# Substitutions in a nanobody modelled against SoxS

A leucine lay exposed on a helix of the target, with a methionine beside it and charged side chains all around. The target was SoxS, the superoxide response transcriptional regulator of Enterobacterales, and the binder was a nanobody (VHH). Nothing was tested at the bench: the structures and all changes in binding were computed.

Target sequence: MSHQEIINTLTAWIDEHIDQPMNIDVVAKKSGYSKWYLQRMFRTVKRQTLGEYIRQRRLLMAAEALRTTERPIFDIAMDYGYVSQQTFSRVFRREFDRTPTDYRQSA

Starting nanobody: QVQLVESGGGLVQAGGSLRLSCGASGTDFSNALVGWYRQASGKQRELVASIFAKSHIRYADSVKGRFTISRDNAKNTVYLQMNSLKPEDTAVYYCKAFILPKRRVREYWGQGTQVTVSS

A model of the two together, with the target as the first chain:
Amino acid sequence: MSHQEIINTLTAWIDEHIDQPMNIDVVAKKSGYSKWYLQRMFRTVKRQTLGEYIRQRRLLMAAEALRTTERPIFDIAMDYGYVSQQTFSRVFRREFDRTPTDYRQSA
Amino acid sequence: QVQLVESGGGLVQAGGSLRLSCGASGTDFSNALVGWYRQASGKQRELVASIFAKSHIRYADSVKGRFTISRDNAKNTVYLQMNSLKPEDTAVYYCKAFILPKRRVREYWGQGTQVTVSS
Repeated sequence: MSHQEIINTLTAWIDEHIDQPMNIDVVAKKSGYSKWYLQRMFRTVKRQTLGEYIRQRRLLMAAEALRTTERPIFDIAMDYGYVSQQTFSRVFRREFDRTPTDYRQSA
Repeated sequence: QVQLVESGGGLVQAGGSLRLSCGASGTDFSNALVGWYRQASGKQRELVASIFAKSHIRYADSVKGRFTISRDNAKNTVYLQMNSLKPEDTAVYYCKAFILPKRRVREYWGQGTQVTVSS
């Protein structure tokens, strides 16, 4: 099985479980590969770290929730694993060039 | 260059069915967060359905139980199966995707496909 096929399988699994505890230890246990080997494959195939991938996927889910629900931004941040709304807002602005409030208001 | 192309719209009688397709070129759609939005004449665009993963699907209340969103990664395509159509479903339907070419999130929209439901 190619590195591409392995990573495709793992990213599909990560996406299905994105709202649960997720880090390299969890992925290593699921896949049976060492953490070092996973990170090398991930960098080769996705040109980013596994942690960066997980963060980006959670951020996408949060972005959708911002525009499709009226849930408080605090609750959305907590649901997607951010320790505070302040941390969520900072990361969100970095990735979307807008605050969560501004993103929600711009249809 | 990323392009999203909707197809499958048309005229249908109330109670009928349509299946919309959103095909992607210039990107791998398999990891995209994809949504169907609709805009009726004179109204704001609203979410109809979205899919991130098989277990992460969202529907607008007005379409729950009637519409089904799905993804076929082999065809790089997302579908919206619309059953039990009503005149109030009449709108231009748009496909939207979030795509992450690097660090920055990019939002892409298709051109839209008209769905008209007659009595």

Residues were numbered sequentially along each chain, without an antibody numbering scheme. The leucine and methionine were target Leu60 and Met61. The nanobody's CDR1 and CDR2 covered them and their neighbours, including target Glu16 and Glu64, while CDR3 reached across to target Phe96 and Tyr103. Each candidate was made from, and compared with, the best design up to that point, called the working design.

## S50W

S50W left computed binding about the same. In CDR2, binder Ser50 had hydrogen bonded to target Glu64, whereas tryptophan packed against Glu64 and Met61. The salt bridge to Glu64 passed from binder Arg58 to binder Lys96. The new packing may have offset the lost hydrogen bond, and the starting sequence remained the working design.

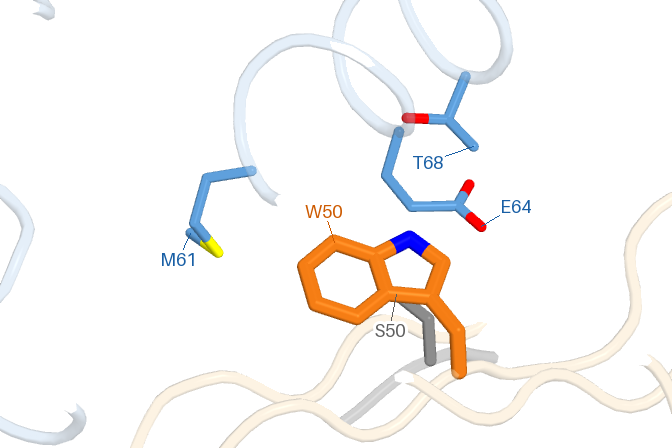
S50W with target Met61, Glu64 and Thr68, showing the old side chain in gray, the new one in orange and target residues in blue. These views use one predicted model apiece and draw its polar contacts as dashes; only those that persist from model to model count as bonds in the text.

## L33F + F52I

With L33F + F52I, predicted affinity fell sharply. Binder Leu33, in CDR1, had rested on target Leu60 and Glu64, and binder Phe52, in CDR2, on target Asp15, Ile18, Arg57, Leu60 and Met61. The candidate could not be placed reliably on the target. Enlarging one side chain while shrinking the other may have spoiled their fit around Leu60, but their effects could not be separated.

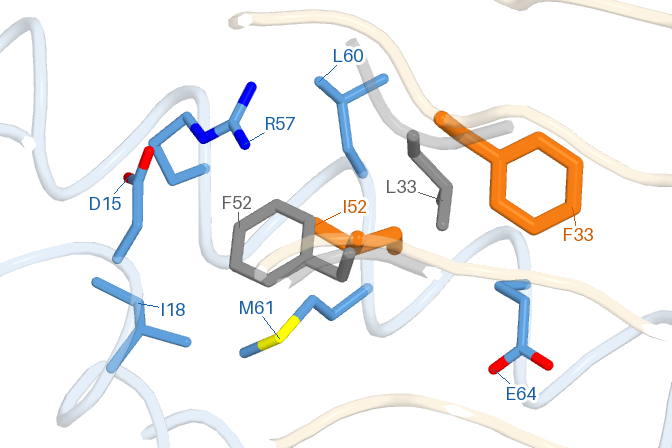
L33F + F52I with target Asp15, Ile18, Arg57, Leu60, Met61 and Glu64.

## F52L + K54N

F52L + K54N, both in CDR2, was predicted to diminish binding. Binder Leu52 touched target Arg57 and Met61 and made a backbone hydrogen bond to Arg57, but lost the ring's contacts with Asp15, Ile18 and Leu60. Binder Asn54 lacked the backbone hydrogen bond of Lys54 to target Glu16, and binder Ser55 also lost bonds there. A new hydrogen bond from binder Asn31 to target Lys46 apparently could not make up for the looser loop.

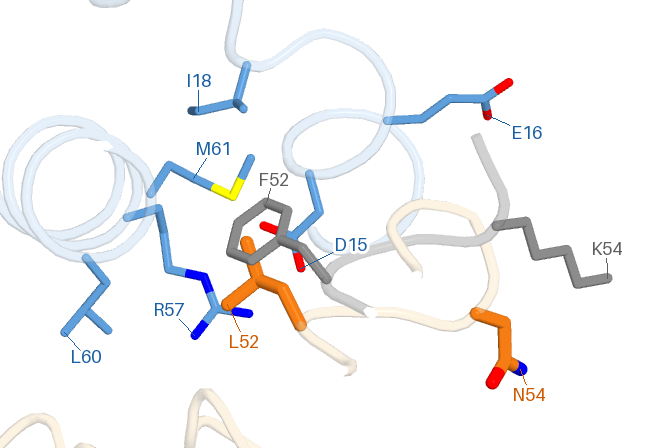
F52L + K54N with target Asp15, Glu16, Ile18, Arg57, Leu60 and Met61.

## S55N

S55N made no appreciable difference to predicted affinity. Binder Ser55, in CDR2, had hydrogen bonded to both the side chain and backbone of target Glu16. Asparagine kept the bond to the target backbone and packed against the residue, although binder Ala53 and Lys54 lost their contacts with it. This small polar replacement seemed tolerable, but it was not adopted.

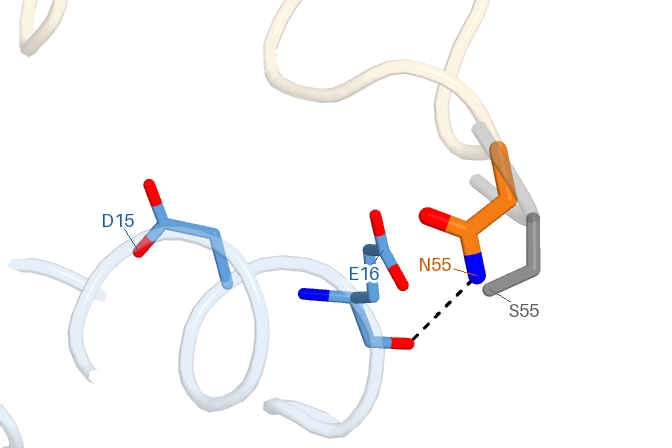
S55N with target Asp15 and Glu16.

## S50N + F98Y

Computed binding went up with S50N + F98Y. Binder Asn50 preserved the hydrogen bond to target Glu64, and binder Arg58 added packing on target Thr68. In CDR3, Phe98 had packed on target Leu60, Phe96 and Tyr103, while tyrosine only grazed Leu60, Arg67 and Tyr103. These contacts did not explain the gain, and neither substitution could be credited alone. Both entered the working design.

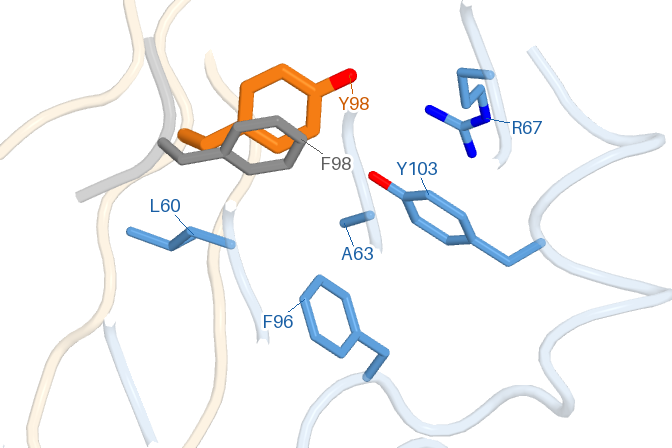
F98Y with target Leu60, Ala63, Arg67, Phe96 and Tyr103.

## H56F + R103L

The H56F + R103L candidate was expected to be a much weaker binder. Binder His56, in CDR2, had lain against target Glu16 and Met61, and binder Arg103, in CDR3, had brushed target Glu95. No dependable complex emerged. Both substitutions put purely hydrophobic groups beside acidic residues, a plausible cost that could not be assigned to either one.

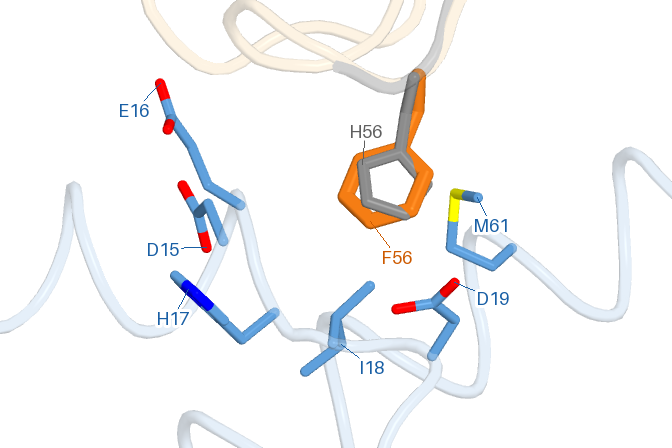
H56F with target Asp15, Glu16, His17, Ile18, Asp19 and Met61.

## V105L

V105L, in CDR3, was predicted to boost binding. Binder Val105 had packed on target Phe96 and shared a backbone hydrogen bond with target Glu95. Leucine gave up that bond but reached both Phe96 and Tyr103, and binder Tyr98 settled against target Glu64 and Arg67. The longer aliphatic side chain probably fitted this aromatic patch better. It was carried into the working design.

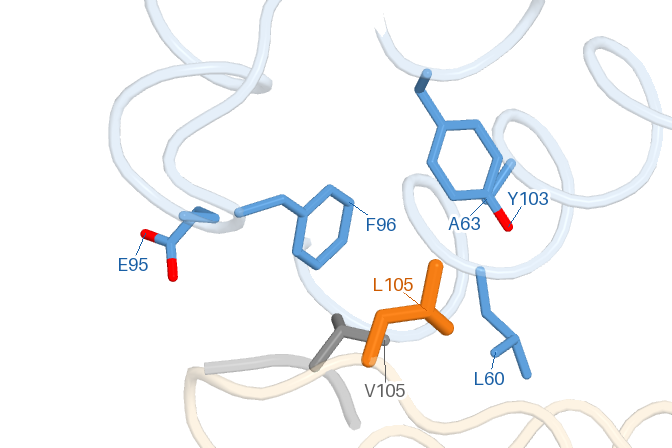
V105L with target Leu60, Ala63, Glu95, Phe96 and Tyr103.

## F52L

F52L on its own sent computed binding steeply down. The ring of binder Phe52 had spanned target Asp15, Ile18, Arg57, Leu60 and Met61, and with leucine no trustworthy pose was found. Hydrophobicity alone therefore seemed insufficient: a broad, flat ring was probably needed to cover residues from separate parts of the target chain.

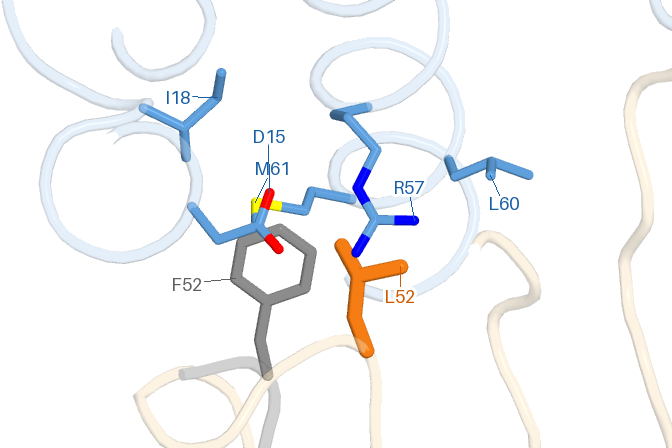
F52L with target Asp15, Ile18, Arg57, Leu60 and Met61.

## N50L

Predicted affinity fell a long way with N50L. Binder Asn50 had hydrogen bonded to target Glu64; leucine merely packed on Glu64 and Thr68, and binder Tyr98 lost its packing on target Arg67. Covering a carboxylate with a nonpolar group may have been costly. The missing bond was unlikely to be the whole reason, since tryptophan, larger and with a polar ring nitrogen, had been tolerated without it in the starting design.

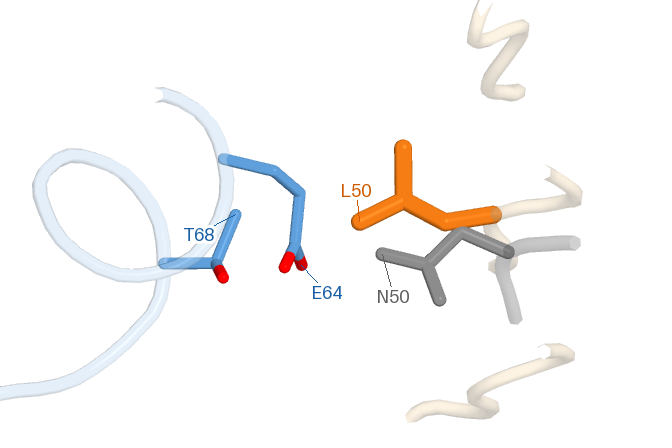
N50L with target Glu64 and Thr68.

## K54E

K54E was predicted to diminish binding greatly. Binder Glu54 kept the backbone hydrogen bond that lysine had made to target Glu16, but brought a negative charge close to that residue, where repulsion was likely. CDR3 also loosened, with binder Tyr98 leaving target Glu64 and Arg67, and binder Leu100 leaving target Gln56.

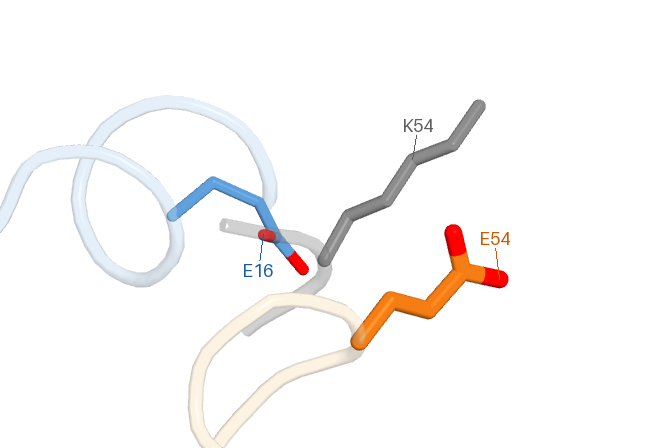
K54E with target Glu16.

## S55R

Computed binding went far down with S55R. In place of the hydrogen bond from the binder Ser55 side chain, arginine formed a salt bridge with target Glu16, and it kept the bonds involving backbone. Binder His56 gained hydrogen bonds to the backbone of target Asp15 and Glu16, and framework Tyr37 reached target Thr68. The contacts looked favorable and did not account for the result, though arginine may have been too bulky here.

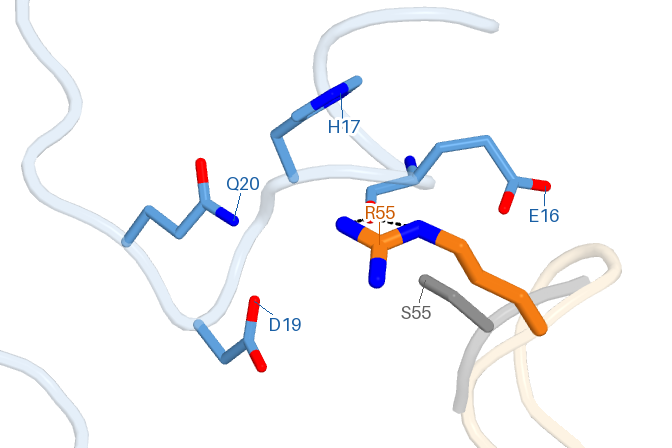
S55R with target Glu16, His17, Asp19 and Gln20.

## N50S + K102S

N50S + K102S gave a candidate expected to bind far more weakly. Binder Ser50 still hydrogen bonded to target Glu64, and position 102 in CDR3 made no lasting contact as lysine or serine. Elsewhere, binder Arg58 lost its salt bridge to Glu64, binder Tyr98 its packing on Glu64, and binder Phe52 its packing on target Leu60. The cost thus appeared indirect and could have come from either substitution.

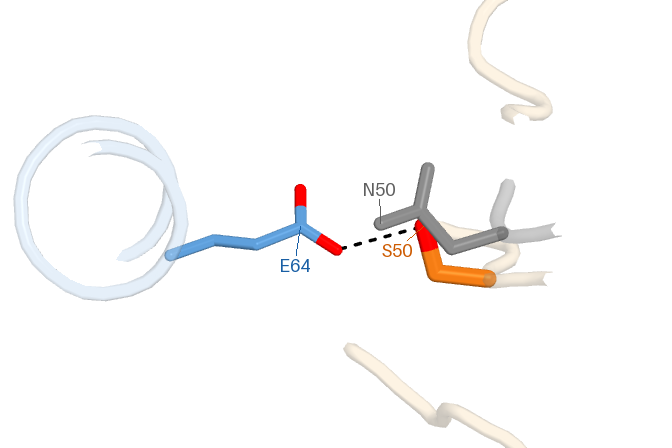
N50S with target Glu64.

## K54R + L105F

Predicted affinity fell with K54R + L105F. Binder Arg54 preserved the positive charge and the backbone hydrogen bond to target Glu16. Binder Phe105 kept leucine's contact with target Phe96, traded Tyr103 for Gln56 and Leu60, and regained the backbone bond to Glu95. Meanwhile binder Leu100 lost target Phe96, and binder Tyr98 lost target Glu64 and Arg67. The ring may have crowded its CDR3 neighbours, although a contribution from Arg54 was not excluded.

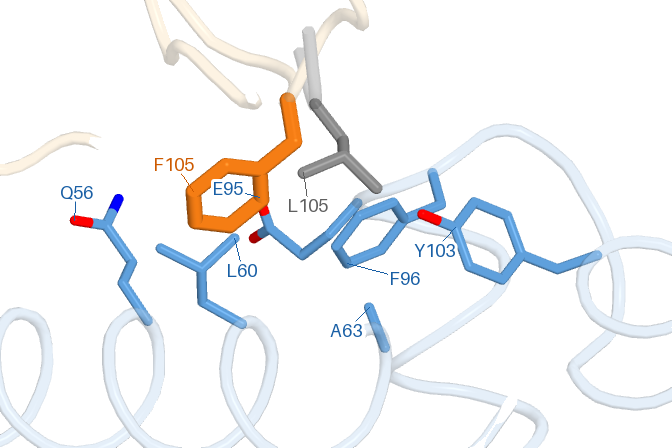
L105F with target Gln56, Leu60, Ala63, Glu95, Phe96 and Tyr103.

## R103T + E107D

R103T + E107D, both in CDR3, brought a large drop in computed binding. Binder Arg103 had lightly touched target Glu95 and Phe96, while binder Glu107 had formed a salt bridge with target Arg67 and a hydrogen bond with target Tyr103. The candidate's placement was too uncertain to show new contacts. Aspartate, one methylene shorter, may have failed to reach those partners, or the loss of arginine's charge may have mattered.

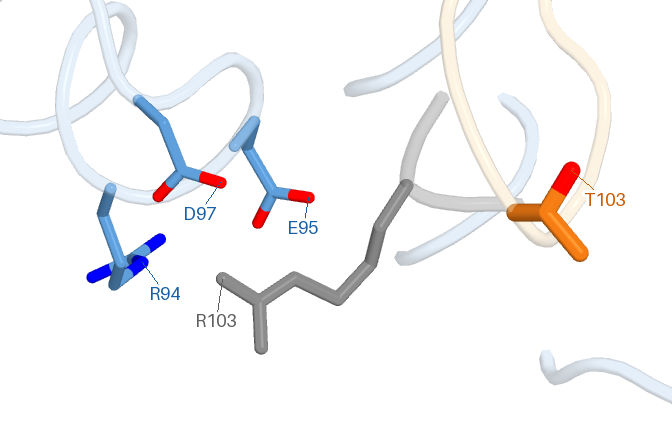
R103T, laid onto the earlier design's pose, with target Arg94, Glu95 and Asp97.

## L100I

Predicted affinity rose with L100I. At this CDR3 position, isoleucine packed on the same target residues as leucine: Gln56, Leu60 and Phe96. The contacts thus gave no explanation, though branching nearer the backbone might have improved the fit or steadied the loop. Ile100 joined the working design.

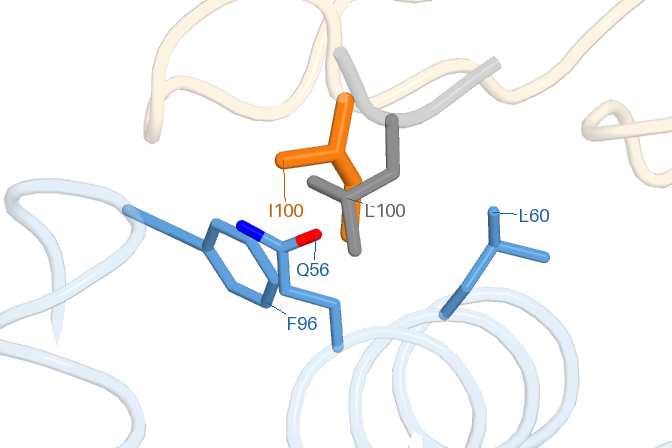
L100I with target Gln56, Leu60 and Phe96.

## N50S + K54E

The N50S + K54E candidate was expected to be a weaker binder. Binder Ser50 retained the hydrogen bond to target Glu64, and binder Glu54 the backbone bond to target Glu16, so the contacts did not reveal a cause. An acid at position 54 was again a suspect, although no close approach of like charges appeared there and the decline was milder than with K54E alone in the earlier working design.

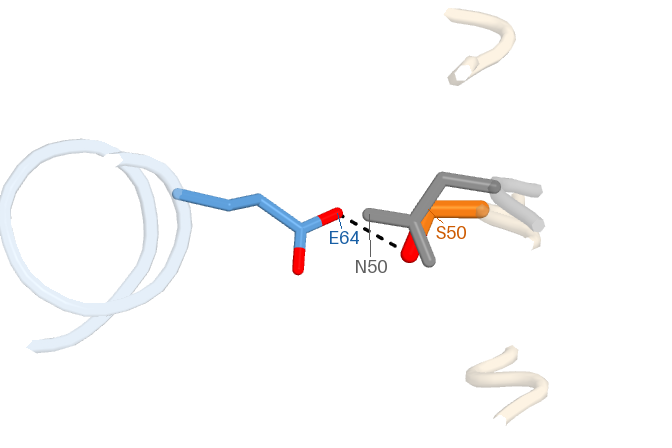
N50S with target Glu64.

## S55T

With S55T, computed binding went down. Threonine kept the hydrogen bonds of binder Ser55 to target Glu16 and added packing, while binder His56 gained bonds to the backbone of target Asp15 and Glu16. As with arginine, extra contacts accompanied a poorer prediction and left it unexplained. The added methyl branch may have strained the loop in a way asparagine had not.

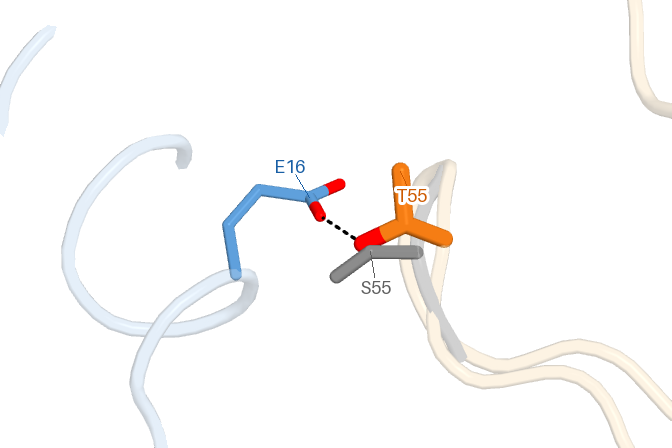
S55T with target Glu16.

## F52L + S55T

F52L + S55T was predicted to diminish binding severely. Binder Leu52 reached only target Asp15 and Met61, giving up Ile18, Arg57 and Leu60. Binder Thr55 packed on target Glu16 and hydrogen bonded to it, but no longer through its own backbone. Binder Ala53 and Lys54 also let go of Glu16, and binder Tyr98 of target Leu60. The decline exceeded that of S55T alone, pointing again to the missing ring.

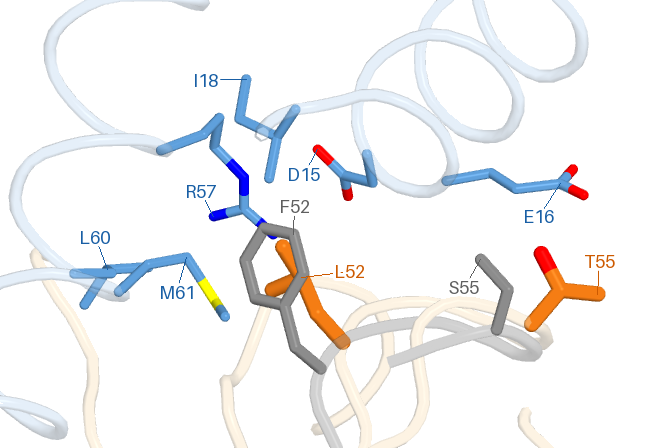
F52L + S55T with target Asp15, Glu16, Ile18, Arg57, Leu60 and Met61.

## The resulting design

The best design overall carried S50N + F98Y + L100I + V105L. It was expected to be a much stronger binder than the starting nanobody, and its interface was modelled with confidence.

Final nanobody: QVQLVESGGGLVQAGGSLRLSCGASGTDFSNALVGWYRQASGKQRELVANIFAKSHIRYADSVKGRFTISRDNAKNTVYLQMNSLKPEDTAVYYCKAYIIPKRRLREYWGQGTQVTVSS

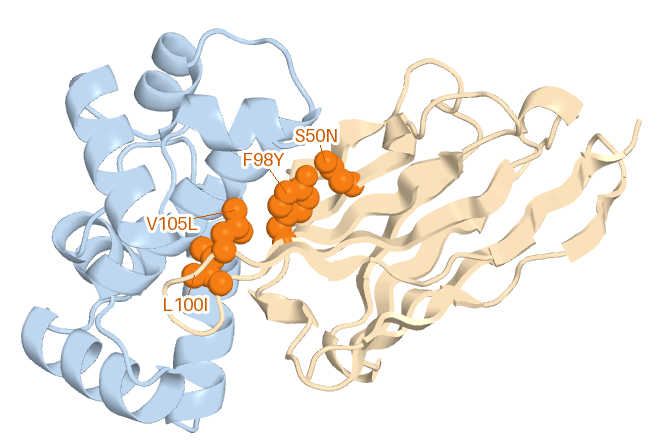
The final complex, with the target in pale blue, the binder in pale orange and side chains that differ from the start as orange spheres.

## What the target favored

The predictions favored hydrophobic cover around target Leu60 and Met61, above all from the ring of binder Phe52, with Leu33 alongside. Over target Phe96 and Tyr103, they favored branched aliphatic side chains in CDR3: isoleucine at binder position 100 and leucine at 105. Binder Tyr98 lay against target Leu60, Glu64 and Arg67, though its benefit was seen only together with Asn50.

At the polar rim, the favored design met target Glu64 with binder Asn50 and Arg58, and target Glu16 with Lys54, His56 and a small, polar side chain at 55, where serine and asparagine fared alike. Binder Arg103 paired with target Glu95, and binder Glu107 with target Arg67 and Tyr103; these two were changed only alongside other substitutions.

The predictions argued against an aliphatic residue at binder position 52, leucine at 50, an acid at 54, and arginine or threonine at 55. Additional contacts, even a salt bridge, were not in themselves a sign of stronger predicted binding.